# Reading a nanobody interface on cytochrome C2

The target is a protein listed as cytochrome C2 from Alphaproteobacteria, possibly a single domain of it, and the binder is a nanobody.

Target sequence: MAIDRLDAGNKIFSLGVRYNGVVTTAGIVAEDLKADARGQATQILKTIDKVLSHFGTSKGRLLTASLWVSDIRHRAGVNEAWLEWVDQAALPTRATVEAKLADPAMLVEIQVSAAV

Starting nanobody: DVQLVESGGGLVHPGGSLRLSCAASGRTSSIYYMGWFRQAPGKDREFVAAISLLSDSTYYADSVQGRFTISRDNDKNSVYLQMNSLKPEDTAVYYCAAGGLYFNVRKAENYDYWGRGTQVTVSS

Predicted starting complex, target first:
């Protein structure tokens, strides 16, 4: 089976990978880090929509979601964006944990998988 | 790799307008952000505006919000910066920049490719 990759434009990772009917995204962070946790999550979820769409799938086919927050107190704002975005008929498995992210201004990072 | 060519700079009076253009050529398929930075004499290069080529989301420095508009031409990998209500403090060399996906479009170090710059001078 062929592996299909969406280039992230760097030498480190792929933005998304499709294999055997499953798409996995990179860990996605916000484009504009001045936003609060809700705003950063909103940007991330928009990017996730675009990656999934590139591979011919959507949030209606989510399998898993991993969320890393820089402080657990950001979870409420992240959940506001998530609830506006997620398909209630297709909720993925989800884990949310606190972690230091690659930049102090990053409040949340999200990685998902979806069925194609 | 990727080449960026700016045009549209010049001299204008305060309150005037200019439109900058940046054409990207070469291996553009992995370019996801294009933007504009500027540098006045004796100052650090600063962020002006950026556009995501994935989502068409736009981002602006506070100092230009509401006066400048970034846009793009899907067919030609060109971006434009419409600069209205220009002020003397907008005087600078304006650089087009492009990069792959990265975590902060406002930081110059996240852009891999740069144009040579075009001078914008706002004076009476």
């Amino acid at each position: 089976m062929a592996i299909d990759r969406l280039d992230a434009g760097n030498k480190i990772f792929s933005l998304g990978v499709r294999y055997n009917g499953v798409v996995t995204t990179a860990g996605i962070v916000a484009e504009d880090l001045k936003a609060d946790a809700r705003g950063q999550a909103t940007q991330i979820l928009k990017t996730i929509d675009k990656v999934l769409s590139h591979f011919g799938t959507s949030k209606g086919r989510l399998l898993t979601a991993s969320l890393w927050v820089s402080d657990i107190r950001h979870r409420a704002g992240v959940n506001e964006a998530w609830l506006e975005w997620v398909d209630q008929a297709a909720l993925p498995t989800r884990a949310t944990v606190e972690a230091k992210l690659a930049d102090p201004a990053m409040l949340v990072e999200i990685q998902v998988s979806a069925a194609v | 790799d990727v080449q960026l060519v700016e045009s549209g700079g010049g001299l204008v009076h305060p309150g005037g307008s200019l439109r900058l253009s940046c054409a990207a050529s070469g291996r553009t398929s992995s370019i996801y952000y294009m933007g504009w930075f500027r540098q006045a004499p004796g100052k650090d290069r600063e962020f002006v505006a950026a556009i995501s080529l994935l989502s068409d989301s736009t981002y602006y420095a506070d100092s230009v919000q509401g006066r400048f508009t970034i846009s793009r031409d899907n067919d030609k990998n060109s971006v434009y910066l419409q600069m209205n209500s220009l002020k003397p403090e907008d005087t600078a060399v304006y650089y087009c920049a492009a990069g792959g996906l990265y975590f902060n479009v406002r930081k110059a170090e996240n852009y891999d490719y740069w144009g040579r710059g075009t001078q914008v001078t706002v004076s009476s």

The target site is mostly loops. It includes the acidic D7, E31, D32 and D103, the hydrophobic F13, L15, V29, L33 and M106, and the basic K34, K46 and K50. Numbering is sequential along each chain, with no antibody scheme applied.

Every structure and binding effect here is a computed prediction, not a measurement. Each trial makes replacements in the nanobody and is compared with the parent, the best design so far.

## Trial 1: N104F

Problem: Binder N104, in CDR3, rests against target L33. Does N104F leave predicted binding intact?

Solution: No, it is predicted to impair binding severely, and the complex cannot be placed reliably. A ring seems a natural partner for leucine, but it may not fit this parent's surroundings. N104 stays.

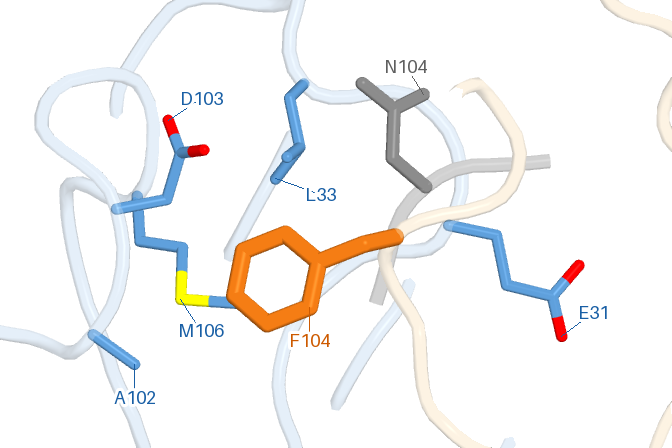
N104F near target E31, L33, D103 and M106, with the old side chain gray, the new one orange and target residues blue. Here and below, any dashes link polar atoms that lie close in one sampled model; some don't hold up in repeat predictions, and the text doesn't count them.

## Trial 2: S52R, S55N and N104I

Problem: In CDR2, binder S52 hydrogen-bonds to target E31, while S55 grazes target E31 and K50. Binder N104 contacts target L33. How do S52R, S55N and N104I alter the modelled interaction?

Solution: The predicted interaction is greatly diminished, with no dependable binding geometry. Arginine could pair with glutamate in principle, but may be too long here. No single replacement can be blamed, and none is kept.

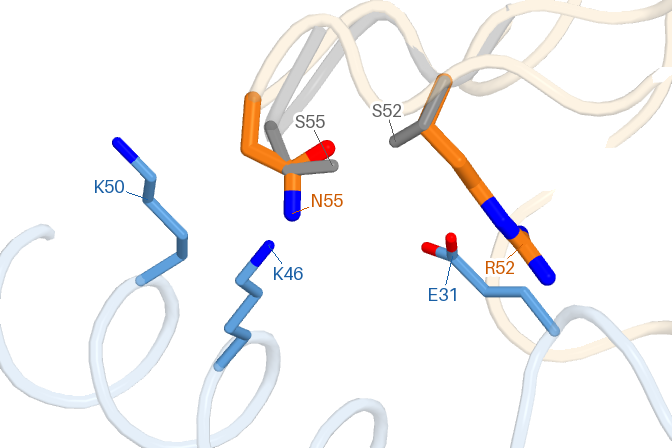
S52R and S55N overlaid on the parent's pose, near target E31, K46 and K50.

## Trial 3: S52L

Problem: Binder S52 offers its hydroxyl to target E31. Which better describes the modelled S52L variant: stronger than the parent, or weaker?

Solution: Much weaker, by prediction, and its placement is uncertain. Leucine adds bulk and cannot make the side-chain hydrogen bond, which suggests that this spot needs something small and polar. Serine remains.

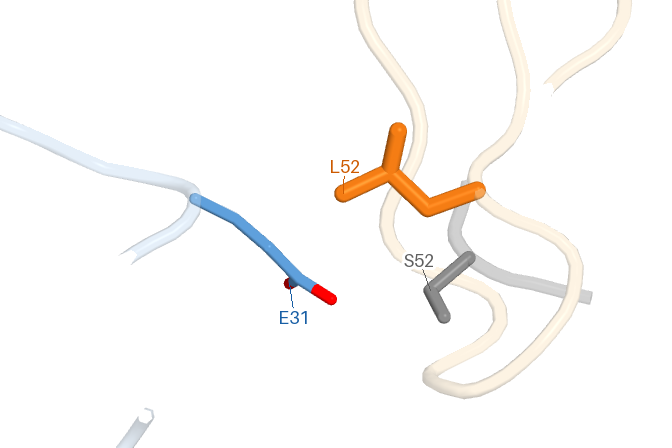
S52L beside target E31.

## Trial 4: S55T, L101F and K107R

Problem: Binder S55 only brushes the target. In CDR3, L101 touches target L15 and shares a backbone hydrogen bond with target A8, while K107 forms a salt bridge with target D103. Would S55T, L101F and K107R hurt predicted binding?

Solution: No, they should help, actually. T55 meets target K46, and R107 keeps the salt bridge. F101 retains the backbone bond, adds one to target N10, and lies against target A8, F13, L15, I28 and T47. Binder Y32 also reaches target L15. Fuller hydrophobic packing may explain the gain, but the credit belongs to the set. This becomes the parent.

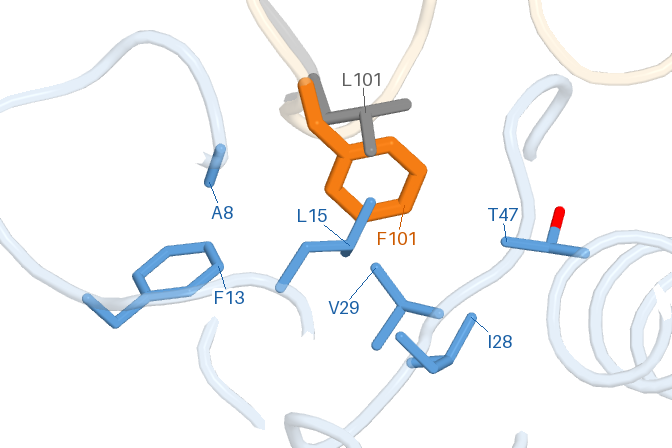
L101F among target A8, F13, L15, I28, V29 and T47.

## Trial 5: F101P

Problem: Binder F101 covers the patch around target F13 and L15, and its backbone bonds to target A8 and N10. Briefly, what does F101P do to predicted binding?

Solution: No real effect is predicted. P101 still touches target A8 and L15, but loses the hydrogen bonds and wider packing. The contacts don't explain this tolerance, though proline's rigidity might compensate. The parent keeps F101.

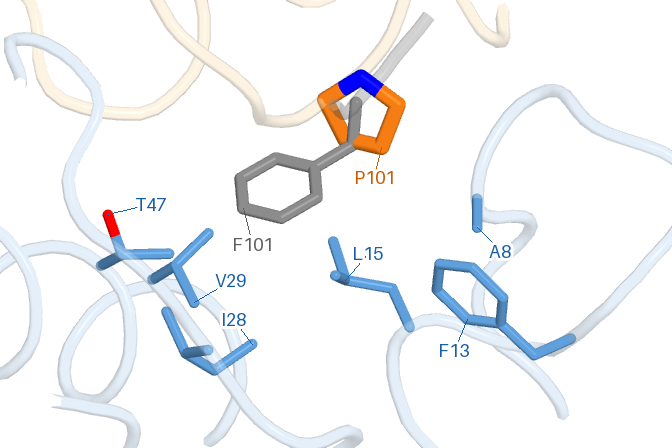
F101P near target A8, F13, L15 and I28.

## Trial 6: N104G

Problem: In this parent, binder N104 touches target L33 and makes a backbone hydrogen bond with target E31. Does N104G give better predicted affinity?

Solution: Yes, better affinity is predicted. G104 gives up the leucine contact and keeps the backbone bond. Glycine may let the loop settle more comfortably, or spare it from holding a polar amide against a hydrophobic neighbor. N104G is carried forward.

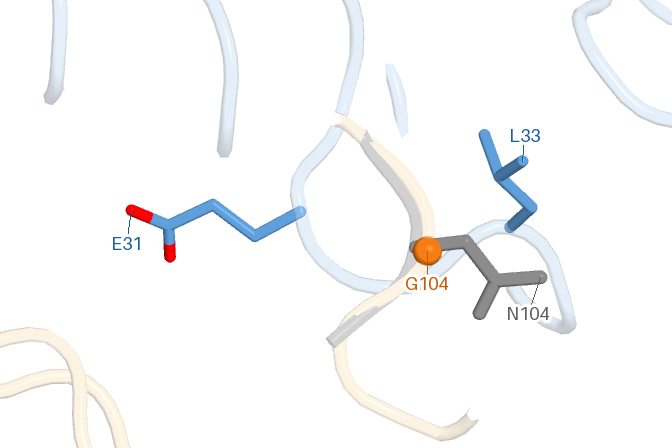
N104G beside target E31 and L33.

## Trial 7: L54N, F101L and F103E

Problem: Binder L54 leans on target K50, and F101 covers the patch around target L15. Binder F103 contacts target V29, L33, D103 and M106. Do L54N, F101L and F103E leave predicted binding intact?

Solution: No, they are expected to impair it badly, and no trustworthy arrangement emerges. F103E is a plausible suspect, since it brings negative charge toward hydrophobic residues and an aspartate, but it is not tested alone. The set is dropped.

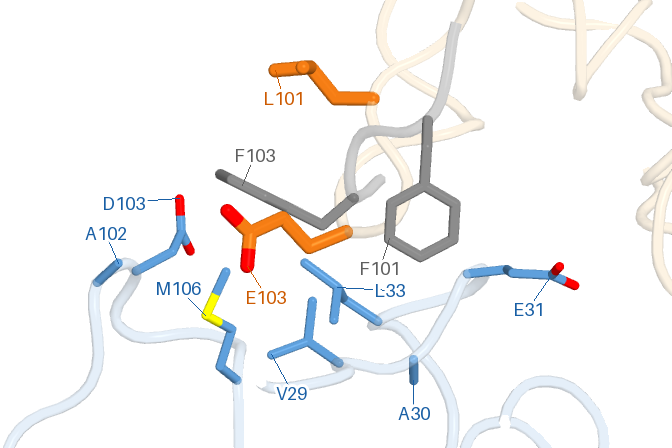
F101L and F103E overlaid on the parent's pose, near target V29, L33, D103 and M106.

## Trial 8: G104F

Problem: Binder G104 holds target E31 through a backbone hydrogen bond. How does G104F alter the modelled interaction?

Solution: The predicted interaction is diminished. F104 reaches target V29, L33 and M106, but the backbone bond disappears. Binder F101 also loses target F13, and F103 loses target D103 and M106. In this parent, the ring seems to fit only by displacing its neighbors. G104 stays.

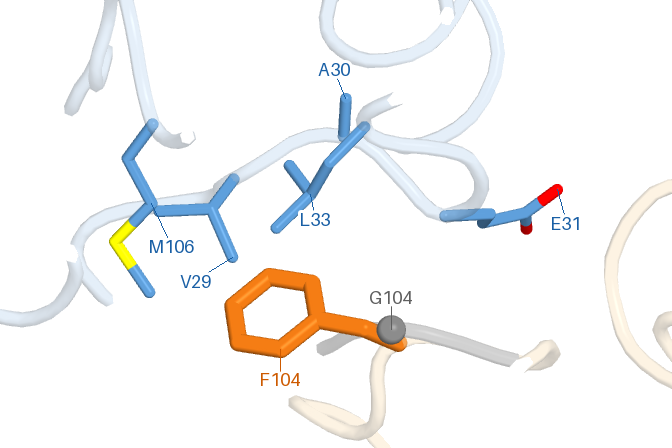
G104F near target V29, E31, L33 and M106.

## Trial 9: Y32R

Problem: Binder Y32, in CDR1, hydrogen-bonds to the backbone of target D7 and sits against target D7, A8 and L15. Is the Y32R variant predicted to be stronger than the parent, or weaker?

Solution: Neither; it is predicted to bind about equivalently. R32 keeps the hydrogen bond without the packing, and binder F103 slips away from target D103. The tyrosine ring apparently contributes little. The parent is unchanged.

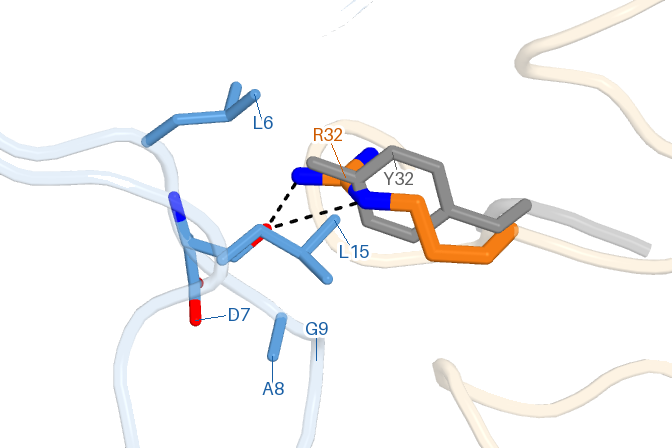
Y32R near target D7, A8 and L15.

## Trial 10: F103A

Problem: Binder F103 spans target V29, L33, D103 and M106. Would F103A hurt how the modelled binder sticks?

Solution: No, the prediction shows no real effect. A103 retains only target V29, so a large side chain seems optional here, even though the ring looks well engaged. With nothing gained, F103 remains.

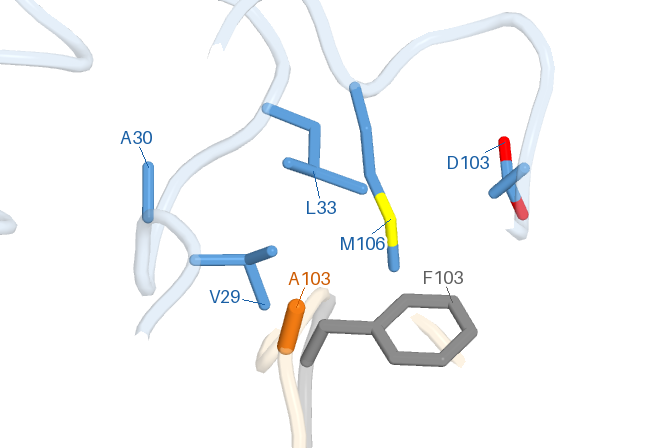
F103A near target V29, L33, D103 and M106.

## Trial 11: Y59F and R106K

Problem: Binder Y59 hydrogen-bonds to target E31 and lies along target E31 and D32. Binder R106 forms a salt bridge with target D32 and touches the like-charged target K34. Briefly, what do Y59F and R106K do to predicted binding?

Solution: They impair it sharply in the prediction. F59 keeps the packing but has no hydroxyl to bond with. K106 loses the salt bridge while staying near target K34, and binder V105 loses its backbone bond and packing with target E31. Together, these conservative replacements seem to loosen the hold on the acidic loop. Neither is kept.

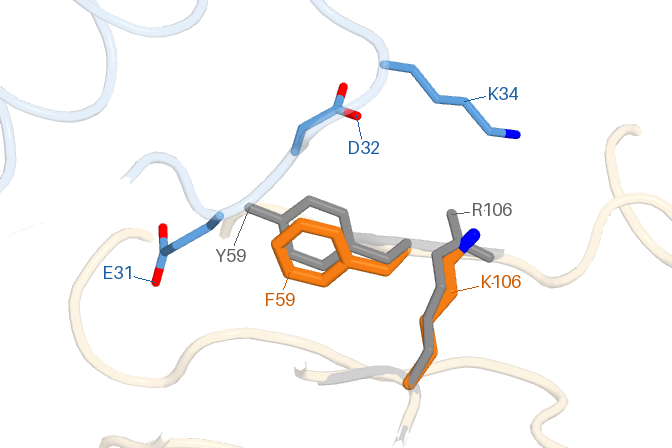
Y59F and R106K near target E31, D32 and K34, with the parent overlaid on the variant's pose.

## Trial 12: Y33R

Problem: Binder Y33, in CDR1, touches target E31 and hydrogen-bonds to it. Does Y33R give better predicted affinity?

Solution: No, predicted affinity is about equal. Despite its complementary charge, R33 finds no lasting target contact, while binder V105 gains one with target D32. The tyrosine's bond appears dispensable, perhaps because target E31 has other partners. Y33R is not adopted.

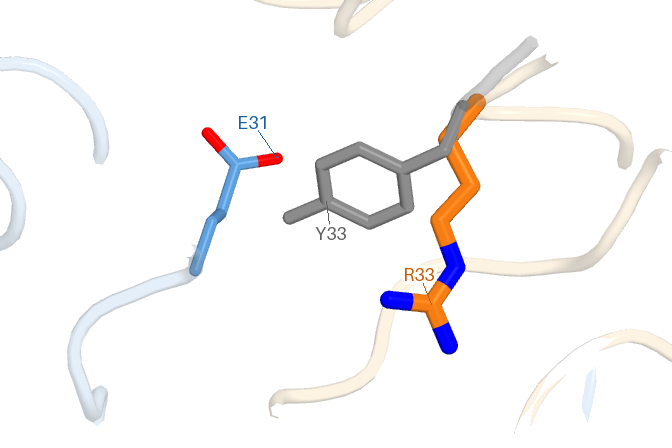
Y33R near target E31.

## Trial 13: Y33P and G104F

Problem: Binder Y33 bonds to target E31 through its side chain, and G104 does so through its backbone. Do Y33P and G104F leave predicted binding intact?

Solution: Yes, and they are predicted to improve it. P33 makes no consistent target contact. F104 now keeps the backbone bond while nestling against target L33, D103 and M106. Binder T55 gains target E31, and F101 gains target N10 and I12, although L54 loses target K50 and F103 loses target D103.

G104F alone fares worse in this same parent, so Y33P changes what position 104 can accept. Removing the tyrosine may give CDR3 room to seat the ring. The pair enters the parent.

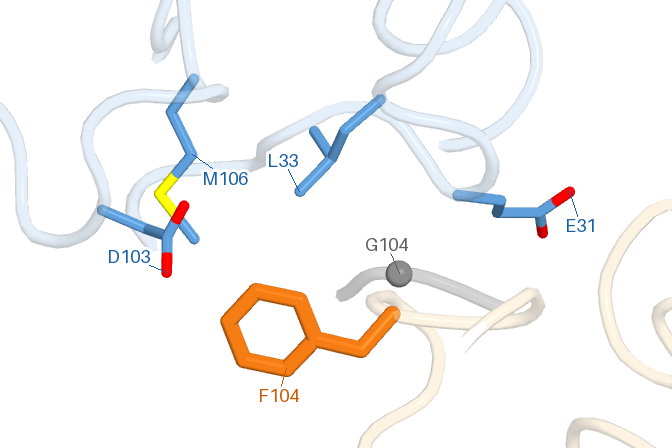
G104F near target E31, L33, D103 and M106.

## Trial 14: L54I

Problem: Binder L54 now rests on target L15. How does L54I alter the modelled interaction?

Solution: It leaves the predicted interaction essentially unaltered. I54 touches target L15 and K50, while binder Y32 loses target L15 and T55 loses target E31. These similar hydrophobic side chains seem simply to trade contacts. L54 stays.

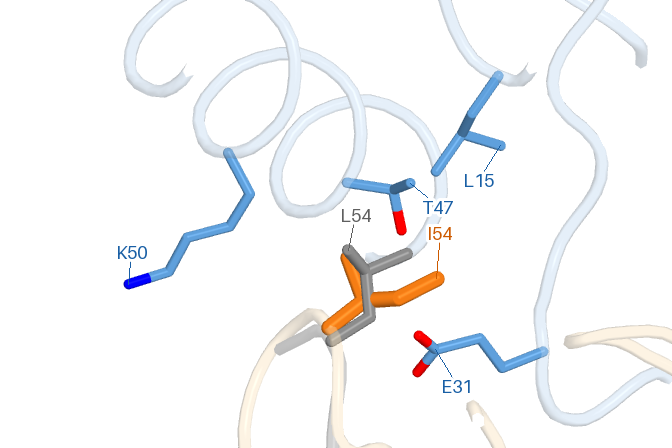
L54I near target L15, E31, T47 and K50.

## Trial 15: Y32V

Problem: Binder Y32 bonds to the backbone of target D7 and contacts target A8 and L15. Which better describes the modelled Y32V variant: stronger than the parent, or weaker?

Solution: Neither; predicted binding is comparable. V32 only skims target E31, binder S30 loses its hydrogen bond to target D7, and binder L54 regains target K50. Even the bonds at this edge appear optional. The parent keeps Y32.

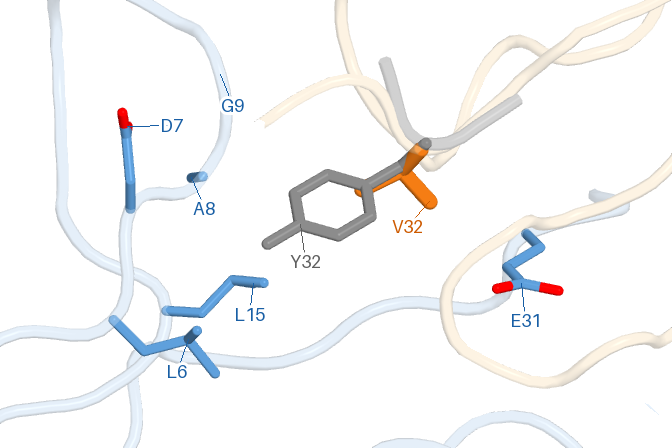
Y32V near target D7, A8, L15 and E31.

## Trial 16: S52F and Y59K

Problem: Binder S52 and Y59 both hydrogen-bond to target E31, and Y59 also touches target D32. Would S52F and Y59K hurt predicted binding?

Solution: Yes, they are predicted to hurt greatly, leaving the binding mode unresolved. Both hydroxyls are gone, and lysine's charge does not rescue the pair. Crowding at position 52 would fit the S52L result, though either replacement could contribute. Both are discarded.

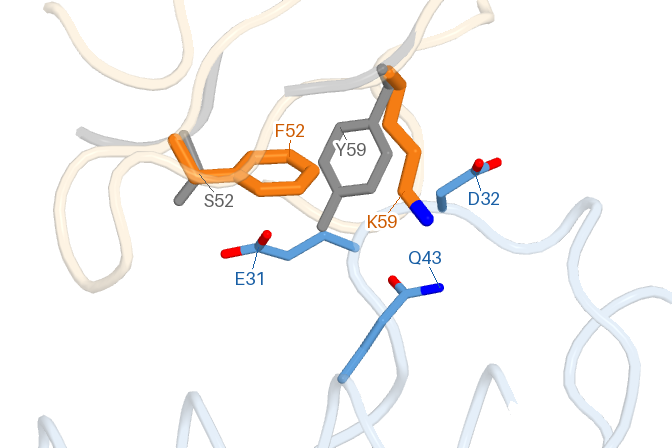
S52F and Y59K overlaid on the parent's pose, near target E31, D32 and Q43.

## Trial 17: S57E and F104R

Problem: Binder S57 hydrogen-bonds to target K46. Binder F104 contacts target L33, D103 and M106, with a backbone bond to target E31. Briefly, what do S57E and F104R do to predicted binding?

Solution: They impair it heavily, by prediction, and no credible complex forms. Each new charge has a potential partner nearby, but glutamate may be repelled by the acidic loop, and arginine may suit the hydrophobic patch poorly. Their effects cannot be separated, and the parent stands.

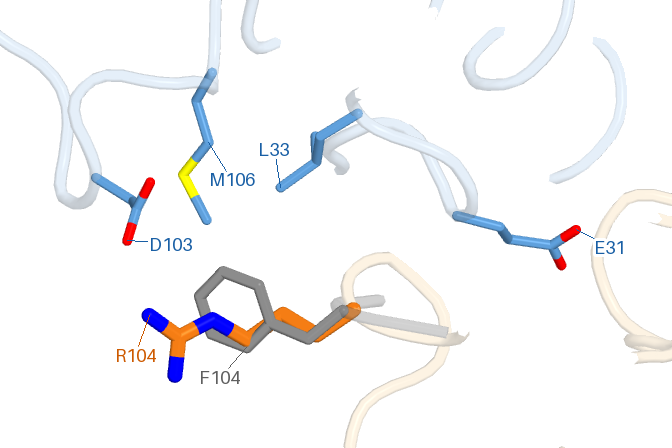
F104R overlaid on the parent's pose, near target E31, L33, D103 and M106.

## Trial 18: Y59D and R106Q

Problem: Binder Y59 hydrogen-bonds to target E31, and R106 forms a salt bridge with target D32 beside target K34. Do Y59D and R106Q give better predicted affinity?

Solution: No, far poorer affinity is predicted, with no reliable placement. Together they add a negative charge and remove a positive one opposite an acidic loop, a likely mismatch. Neither is carried forward.

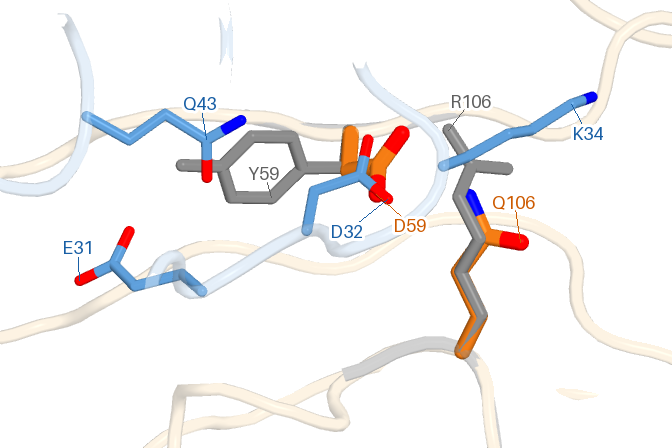
Y59D and R106Q overlaid on the parent's pose, near target E31, D32, K34 and Q43.

## What this target wants

The best design comes from trial 13 and differs from the start by Y33P, S55T, L101F, N104F and K107R. It is predicted to bind far better than the starting nanobody, with a confidently modelled interface.

Final nanobody: DVQLVESGGGLVHPGGSLRLSCAASGRTSSIYPMGWFRQAPGKDREFVAAISLLTDSTYYADSVQGRFTISRDNDKNSVYLQMNSLKPEDTAVYYCAAGGFYFFVRRAENYDYWGRGTQVTVSS

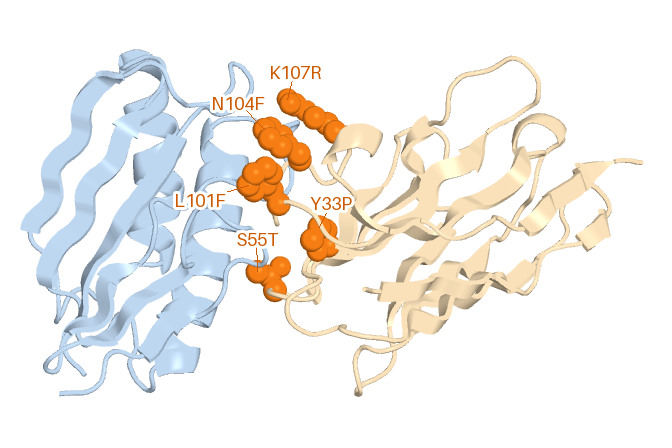
The final complex, with the target pale blue, the binder pale orange and side chains that differ from the start as orange spheres.

The predictions favor a precise hold on target E31 and D32. Binder S52, T55 and Y59 supply hydroxyls to target E31, the backbones of binder F104 and V105 bond to it too, and binder R106 pairs with target D32. Small, polar serine at position 52 has the most direct support. Y59 and R106 also look worth preserving, though they are never changed singly. Farther out, binder R107 pairs with target D103, and binder D62 with target K34.

Around that center, the predictions favor hydrophobic CDR3 side chains, with binder F101 and Y102 near target F13, and F103 and F104 near target M106. Size is negotiable, since proline is tolerated at 101 and alanine at 103. Binder position 32 is permissive, and 54 accepts leucine or isoleucine. Position 104 depends on context: glycine is favored alongside binder Y33, and phenylalanine helps only when paired with P33.

The predictions argue against bulk at binder position 52, against stripping polar partners from the target's acidic loop and, more tentatively, against placing charges on its hydrophobic patch.